The binder covered a largely helical surface near the N terminus of the target, the green plant small ribosomal subunit protein uS7c. This surface mixed nonpolar side chains with lysines, an arginine and a small acidic patch.

Target: MNPFLNRLSNPNEDRLIEKLINLFMTSGKKAKSRAILYKVLLNLPVSVTSAVENVKPILEVRKVRIGGKTYEVPALLKAQRQETMAIRWIVQSAIQERKRHNTITRCLITEIVNASQRKGHARKKREDLHRKAEDNRAFLHYRWW

Starting binder: MSKIEKVFKEMVEEAQEEDDDEAVELVIEAIEIVLAAYRSRGGSSEIDEEVVKLLRELLAQLKAFKKRLRKQ

In the starting model, binder helix 1 ran from target F4, L5 and L8 past Y38 and R34 to A31. Helix 2 ran back from target K32 along A35, K39 and L42 toward M1. Each trial edited the parent sequence, meaning the best design up to that point. All structures and effects described here came from prediction and scoring of the modelled interface, not from measurement.

## Trial 1: E29S

E29S was computed to be unfavorable. In helix 2 of the parent, E29 formed a salt bridge with target K39. Serine is short and uncharged, and the variant could not be placed reliably on the target, which suggested that this charge pair helped hold the binder in position. The starting sequence remained the parent.

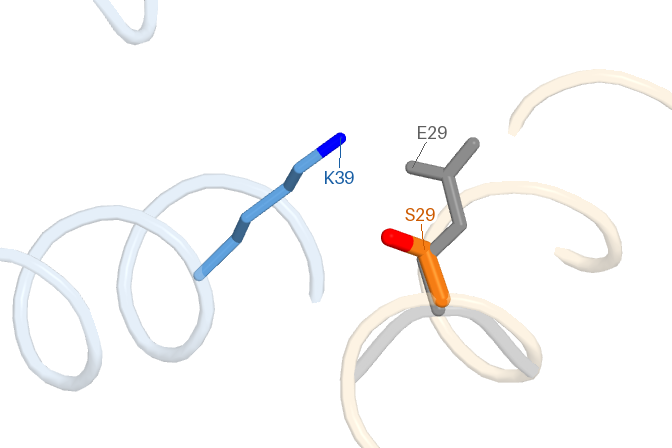
E29S near target K39, with the old side chain in gray, the new one in orange and target residues in blue. The close-ups each come from a single predicted structure, whose polar contacts are dashed; the text follows the consensus of the predictions, so the two can differ.

## Trial 2: E14Q/I33V

The calculation disfavored E14Q/I33V. Binder E14, in helix 1, had lain against target K30 and A31 and formed salt bridges with K30 and R34, while I33, in helix 2, touched target L42. The variant had no dependable binding mode. Either the lost charge or the shorter nonpolar side chain could have been responsible, and neither edit was kept.

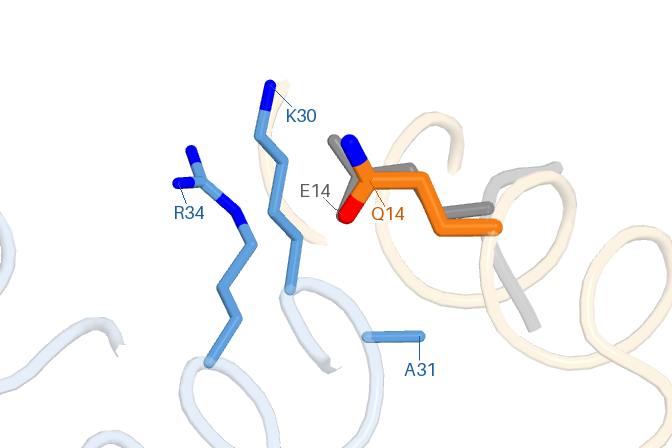
E14Q beside target K30, A31 and R34.

## Trial 3: A23L

A23L was predicted to boost binding. Like the alanine, the leucine in helix 2 rested against target A31 and K32, and its larger side chain probably covered their nonpolar portions more fully. In helix 1, V7 gained contact with target R34 and F8 with target Y38, while M11 lost Y38 and E14 lost its salt bridge to K30. A23L entered the parent sequence.

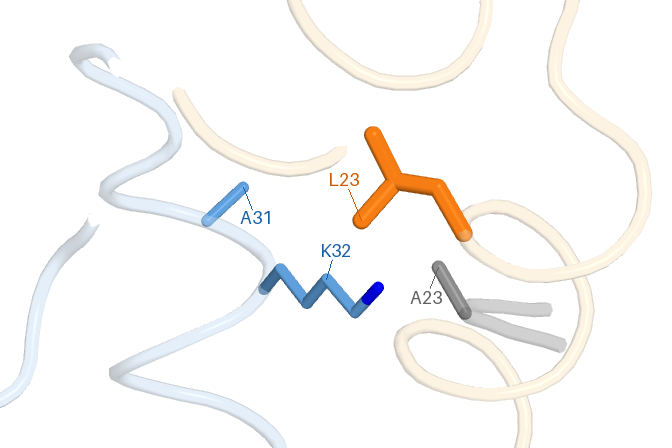
A23L with target A31 and K32.

## Trial 4: F8Y/A37E

F8Y/A37E was computed to be strongly unfavorable. Binder F8 had met target Y38, and A37, in helix 2, had touched target L5 and made a backbone hydrogen bond with N2. The model gave no trustworthy arrangement for the variant. A charge beside L5 was a plausible cost, but so was the added hydroxyl at position 8. Both edits were dropped.

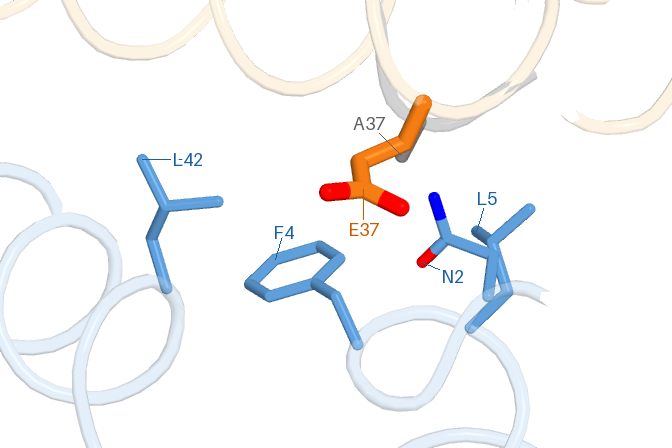
A37E, overlaid on the parent's pose, near target N2, F4, L5 and L42.

## Trial 5: I33T

I33T was predicted to diminish binding sharply. Binder I33 had touched both K39 and L42 of the target, whereas the smaller, more polar threonine reached only L42. Binder L26 also lost target K32, although M11 regained Y38. Thinner nonpolar coverage along helix 2 may have been the cost in this parent, which stayed unchanged.

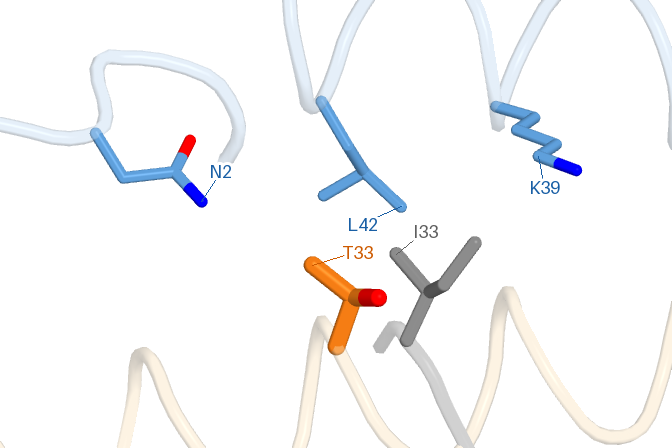
I33T among target N2, K39 and L42.

## Trial 6: L26F/A37L

The calculation heavily disfavored L26F/A37L. In the parent, L26 lay against target K32, and A37 sat close to target N2 and L5. The edits added bulk at two separate points on helix 2, and the predicted placement became unreliable. Crowding at either site was possible, so the pair was set aside without a clear culprit.

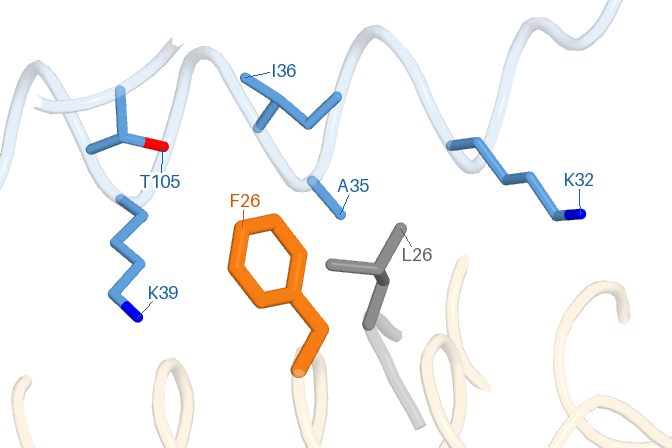
L26F with target K32, A35, I36, K39 and T105.

## Trial 7: I33M

I33M was computed to be roughly neutral. Methionine kept the contact with target L42 but not with K39, and D20, in the binder's loop, gained a salt bridge to target K32. A flexible nonpolar side chain appeared to be an adequate substitute here, but the parent retained I33.

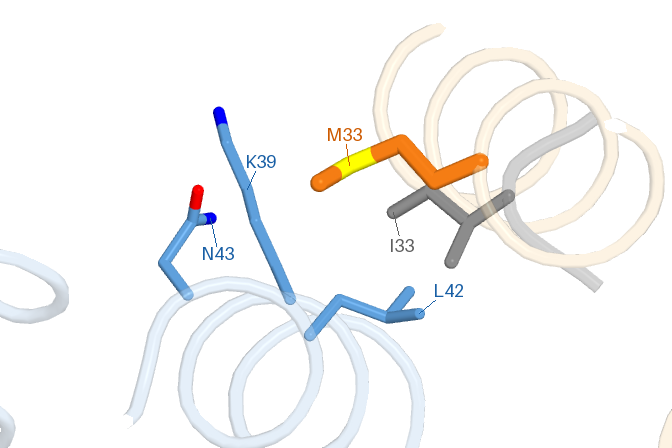
I33M near target K39, L42 and N43.

## Trial 8: K3E/R41D

K3E/R41D was predicted to diminish binding greatly. Binder K3, early in helix 1, had formed salt bridges with target D14 and E18, and R41, in helix 2, had leaned on target L5. No well-defined complex emerged. Glutamate at position 3 would be expected to repel the acidic patch, while aspartate at 41 lacks arginine's long aliphatic stem. Their effects could not be separated, and neither was retained.

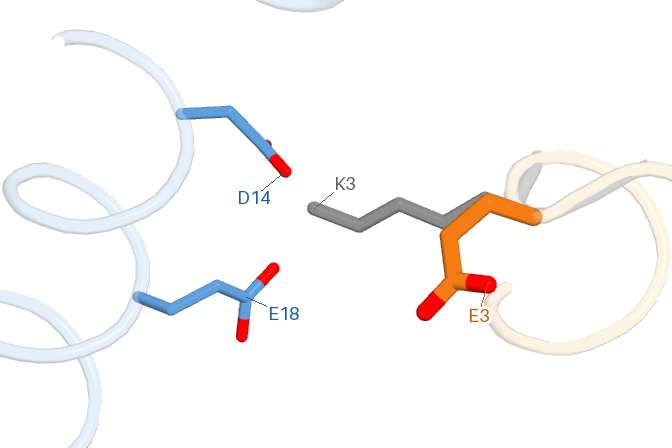
K3E, superimposed on the parent's pose, facing target D14 and E18.

## Trial 9: I4L

I4L was favored by the calculation. Both isomers touched target L8 from helix 1, and the only other change was looser contact between binder K3 and target D14. The contacts did not explain the gain, though leucine's different branching or greater helix propensity may have helped. The parent now carried I4L/A23L.

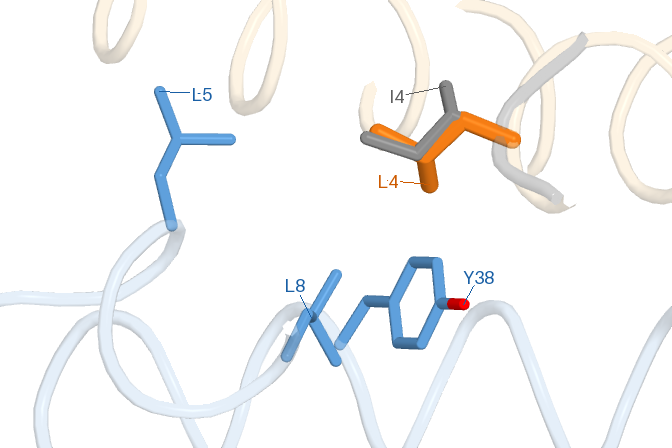
I4L beside target L5, L8 and Y38.

## Trial 10: A37V

A37V was computed to be highly unfavorable. Valine kept the alanine's contact with target L5 and added one with N2, but farther back along helix 2, A30 lost target A35 and I33 lost K39. In this parent, the branched side chain may have eased the middle of the helix away from the target. The edit was not adopted.

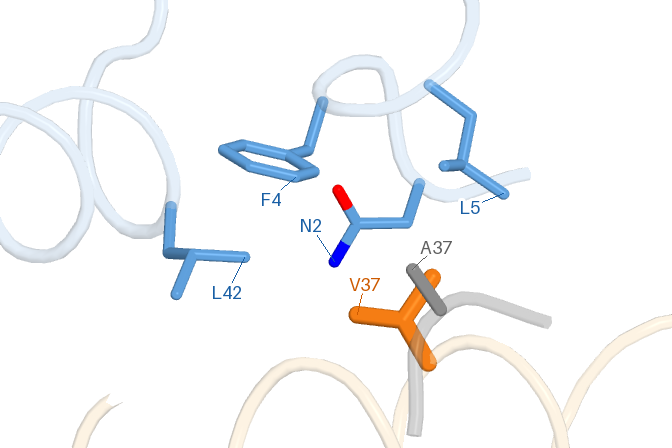
A37V with target N2, F4, L5 and L42.

## Trial 11: E22W

E22W was strongly disfavored by the calculation. Near the start of helix 2, E22 had formed a salt bridge with target K32. Tryptophan replaced that charge with a large ring system, and the binder's position became uncertain. The site seemed better suited to an acidic side chain, and E22 stayed.

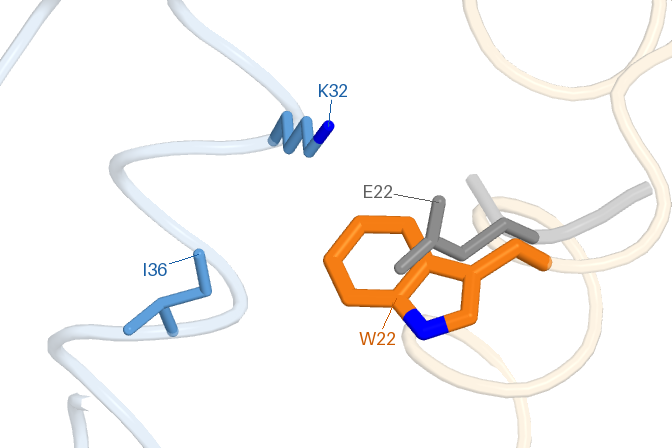
E22W next to target K32 and I36.

## Trial 12: M11Y

A large loss of binding was predicted for M11Y. Binder M11 had reached from helix 1 into the space lined by target A31, R34 and A35. With tyrosine, the model found no convincing fit, perhaps because a rigid ring could not follow the surface as flexible methionine did. The parent kept M11.

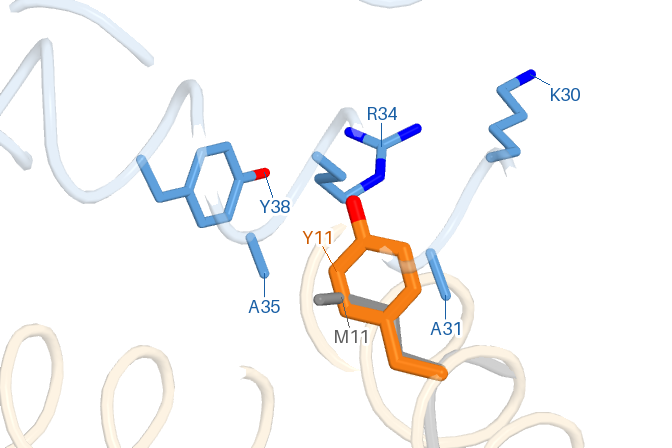
M11Y, mapped onto the parent's pose, among target K30, A31, R34, A35 and Y38.

## Trial 13: V27L/A30V

V27L/A30V was computed to be favorable. Position 27 only grazed target A35 before and after, while position 30 exchanged A35 for K39. Binder V7 and M11 both gained target Y38, and D20 formed a salt bridge with K32. Meanwhile, binder L26, I33 and A37 lost target K32, K39 and L5, respectively. The added bulk in helix 2 appeared to reseat the binder, though neither edit could be credited alone. Both joined the parent sequence.

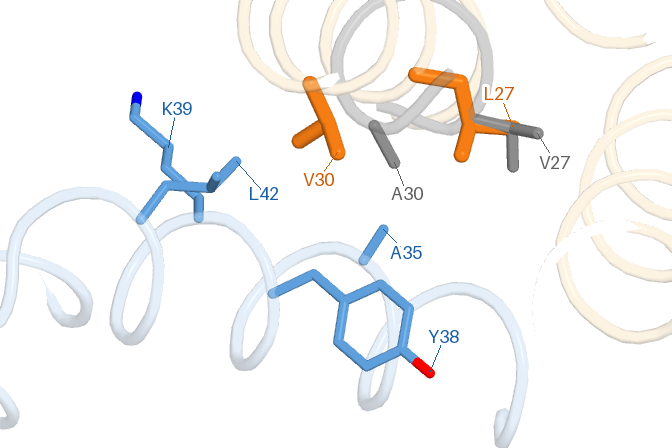
V27L/A30V with target A35, Y38, K39 and L42.

## Trial 14: F8W/R41K

F8W/R41K was predicted to diminish binding substantially. Tryptophan kept target Y38 and also reached F4, but neighboring binder V7 lost Y38. At position 41, a faint contact with target M1 persisted and one with L5 disappeared. Binder K3 also moved away from the like-charged target R34. These mixed changes did not clearly account for so large a drop, and the pair was discarded.

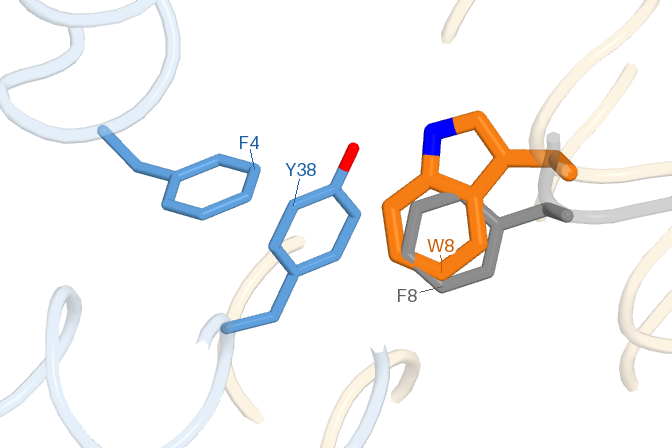
F8W beside target F4 and Y38.

## Trial 15: V7F/E22G

The calculation strongly disfavored V7F/E22G. Binder V7 had touched target R34 and Y38, but phenylalanine retained only R34. Glycine removed the salt bridge from position 22 to target K32 and may also have weakened the helix. Binder K3 lost its salt bridge with E18, while moving clear of R34. The damage could have come from either edit, and the parent was unchanged.

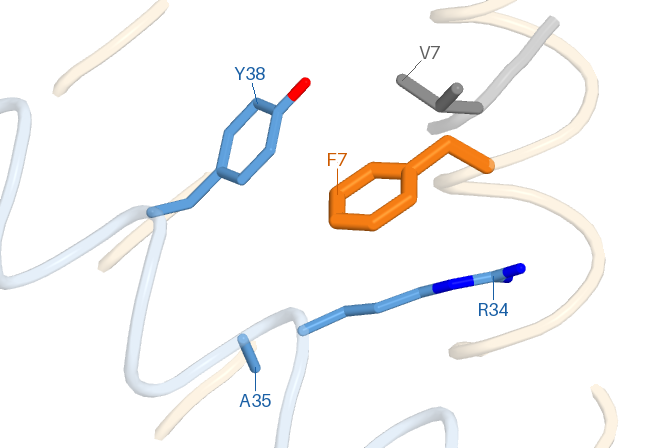
V7F near target R34, A35 and Y38.

## Trial 16: I33T/A37V

I33T/A37V was predicted to boost binding. Threonine preserved the contact with target L42, and valine reached target N2 and L5, where A37 no longer had a consistent partner. Binder L27 settled against target A35, and R41 against L5.

Each edit alone had been strongly disfavored in an earlier parent. Here V30 already touched K39, so I33 had no K39 contact to lose. The smaller residue at 33 may also have accommodated the larger one a helical turn away. The trials did not distinguish such compensation from the effect of the changed parent. Both edits were kept.

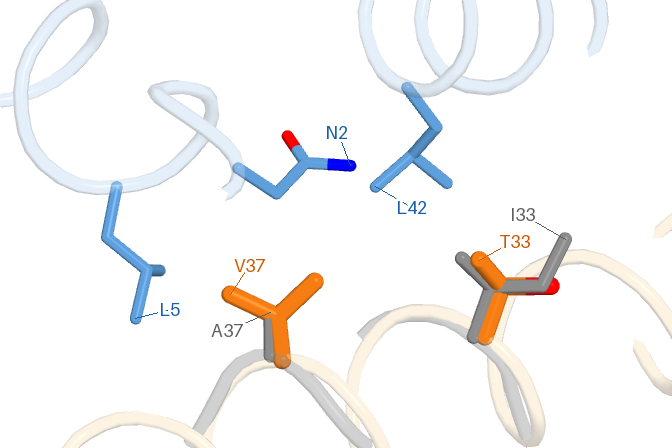
I33T/A37V with target N2, L5 and L42.

## The final design

The best design carried I4L/A23L/V27L/A30V/I33T/A37V. It had a confidently modelled interface and was predicted to bind far better than the starting binder.

Final binder: MSKLEKVFKEMVEEAQEEDDDELVELLIEVIETVLAVYRSRGGSSEIDEEVVKLLRELLAQLKAFKKRLRKQ

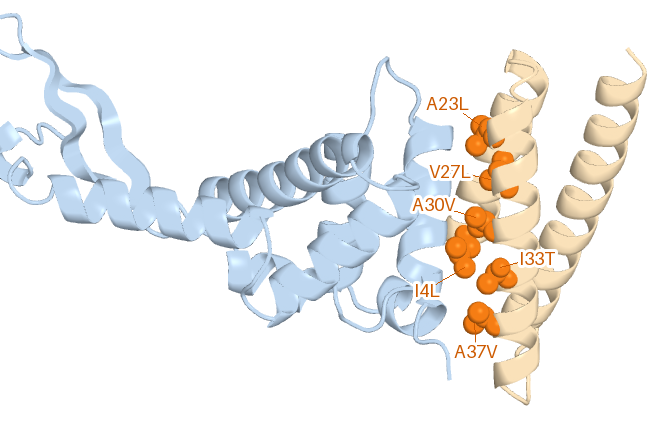
The final complex, with the target in pale blue, the binder in pale orange and side chains that differ from the start as orange spheres.

The predictions favored a mostly aliphatic binder face with charged partners at its edges. On helix 1, they favored leucine at 4 against target L8 and flexible methionine at 11 among A31, R34, A35 and Y38, with V7 and F8 also covering Y38. On helix 2, they favored leucine at 23 against target A31 and K32. Binder L26, L27 and V30 covered the stretch from A35 to K39, and T33, V34, V37 and Y38 continued the contact across target L42, F4, N2 and L5. The edits at 27 and 30, and at 33 and 37, were supported only as pairs and in the parents where they were tried.

Among charges, the calculations most directly supported glutamate at binder 22 and 29, facing target K32 and K39. The final model also paired binder D20 with K32, and K3 with target D14 and E18. The predictions argued against removing these glutamates or placing large aromatic rings at 11 or 22. Variants with new or enlarged rings at 7, 8 or 26, or acids at 3, 37 or 41, were also disfavored, although each carried a second edit. Overall, they favored modest changes in aliphatic size and shape, judged together with neighboring residues on the same helix.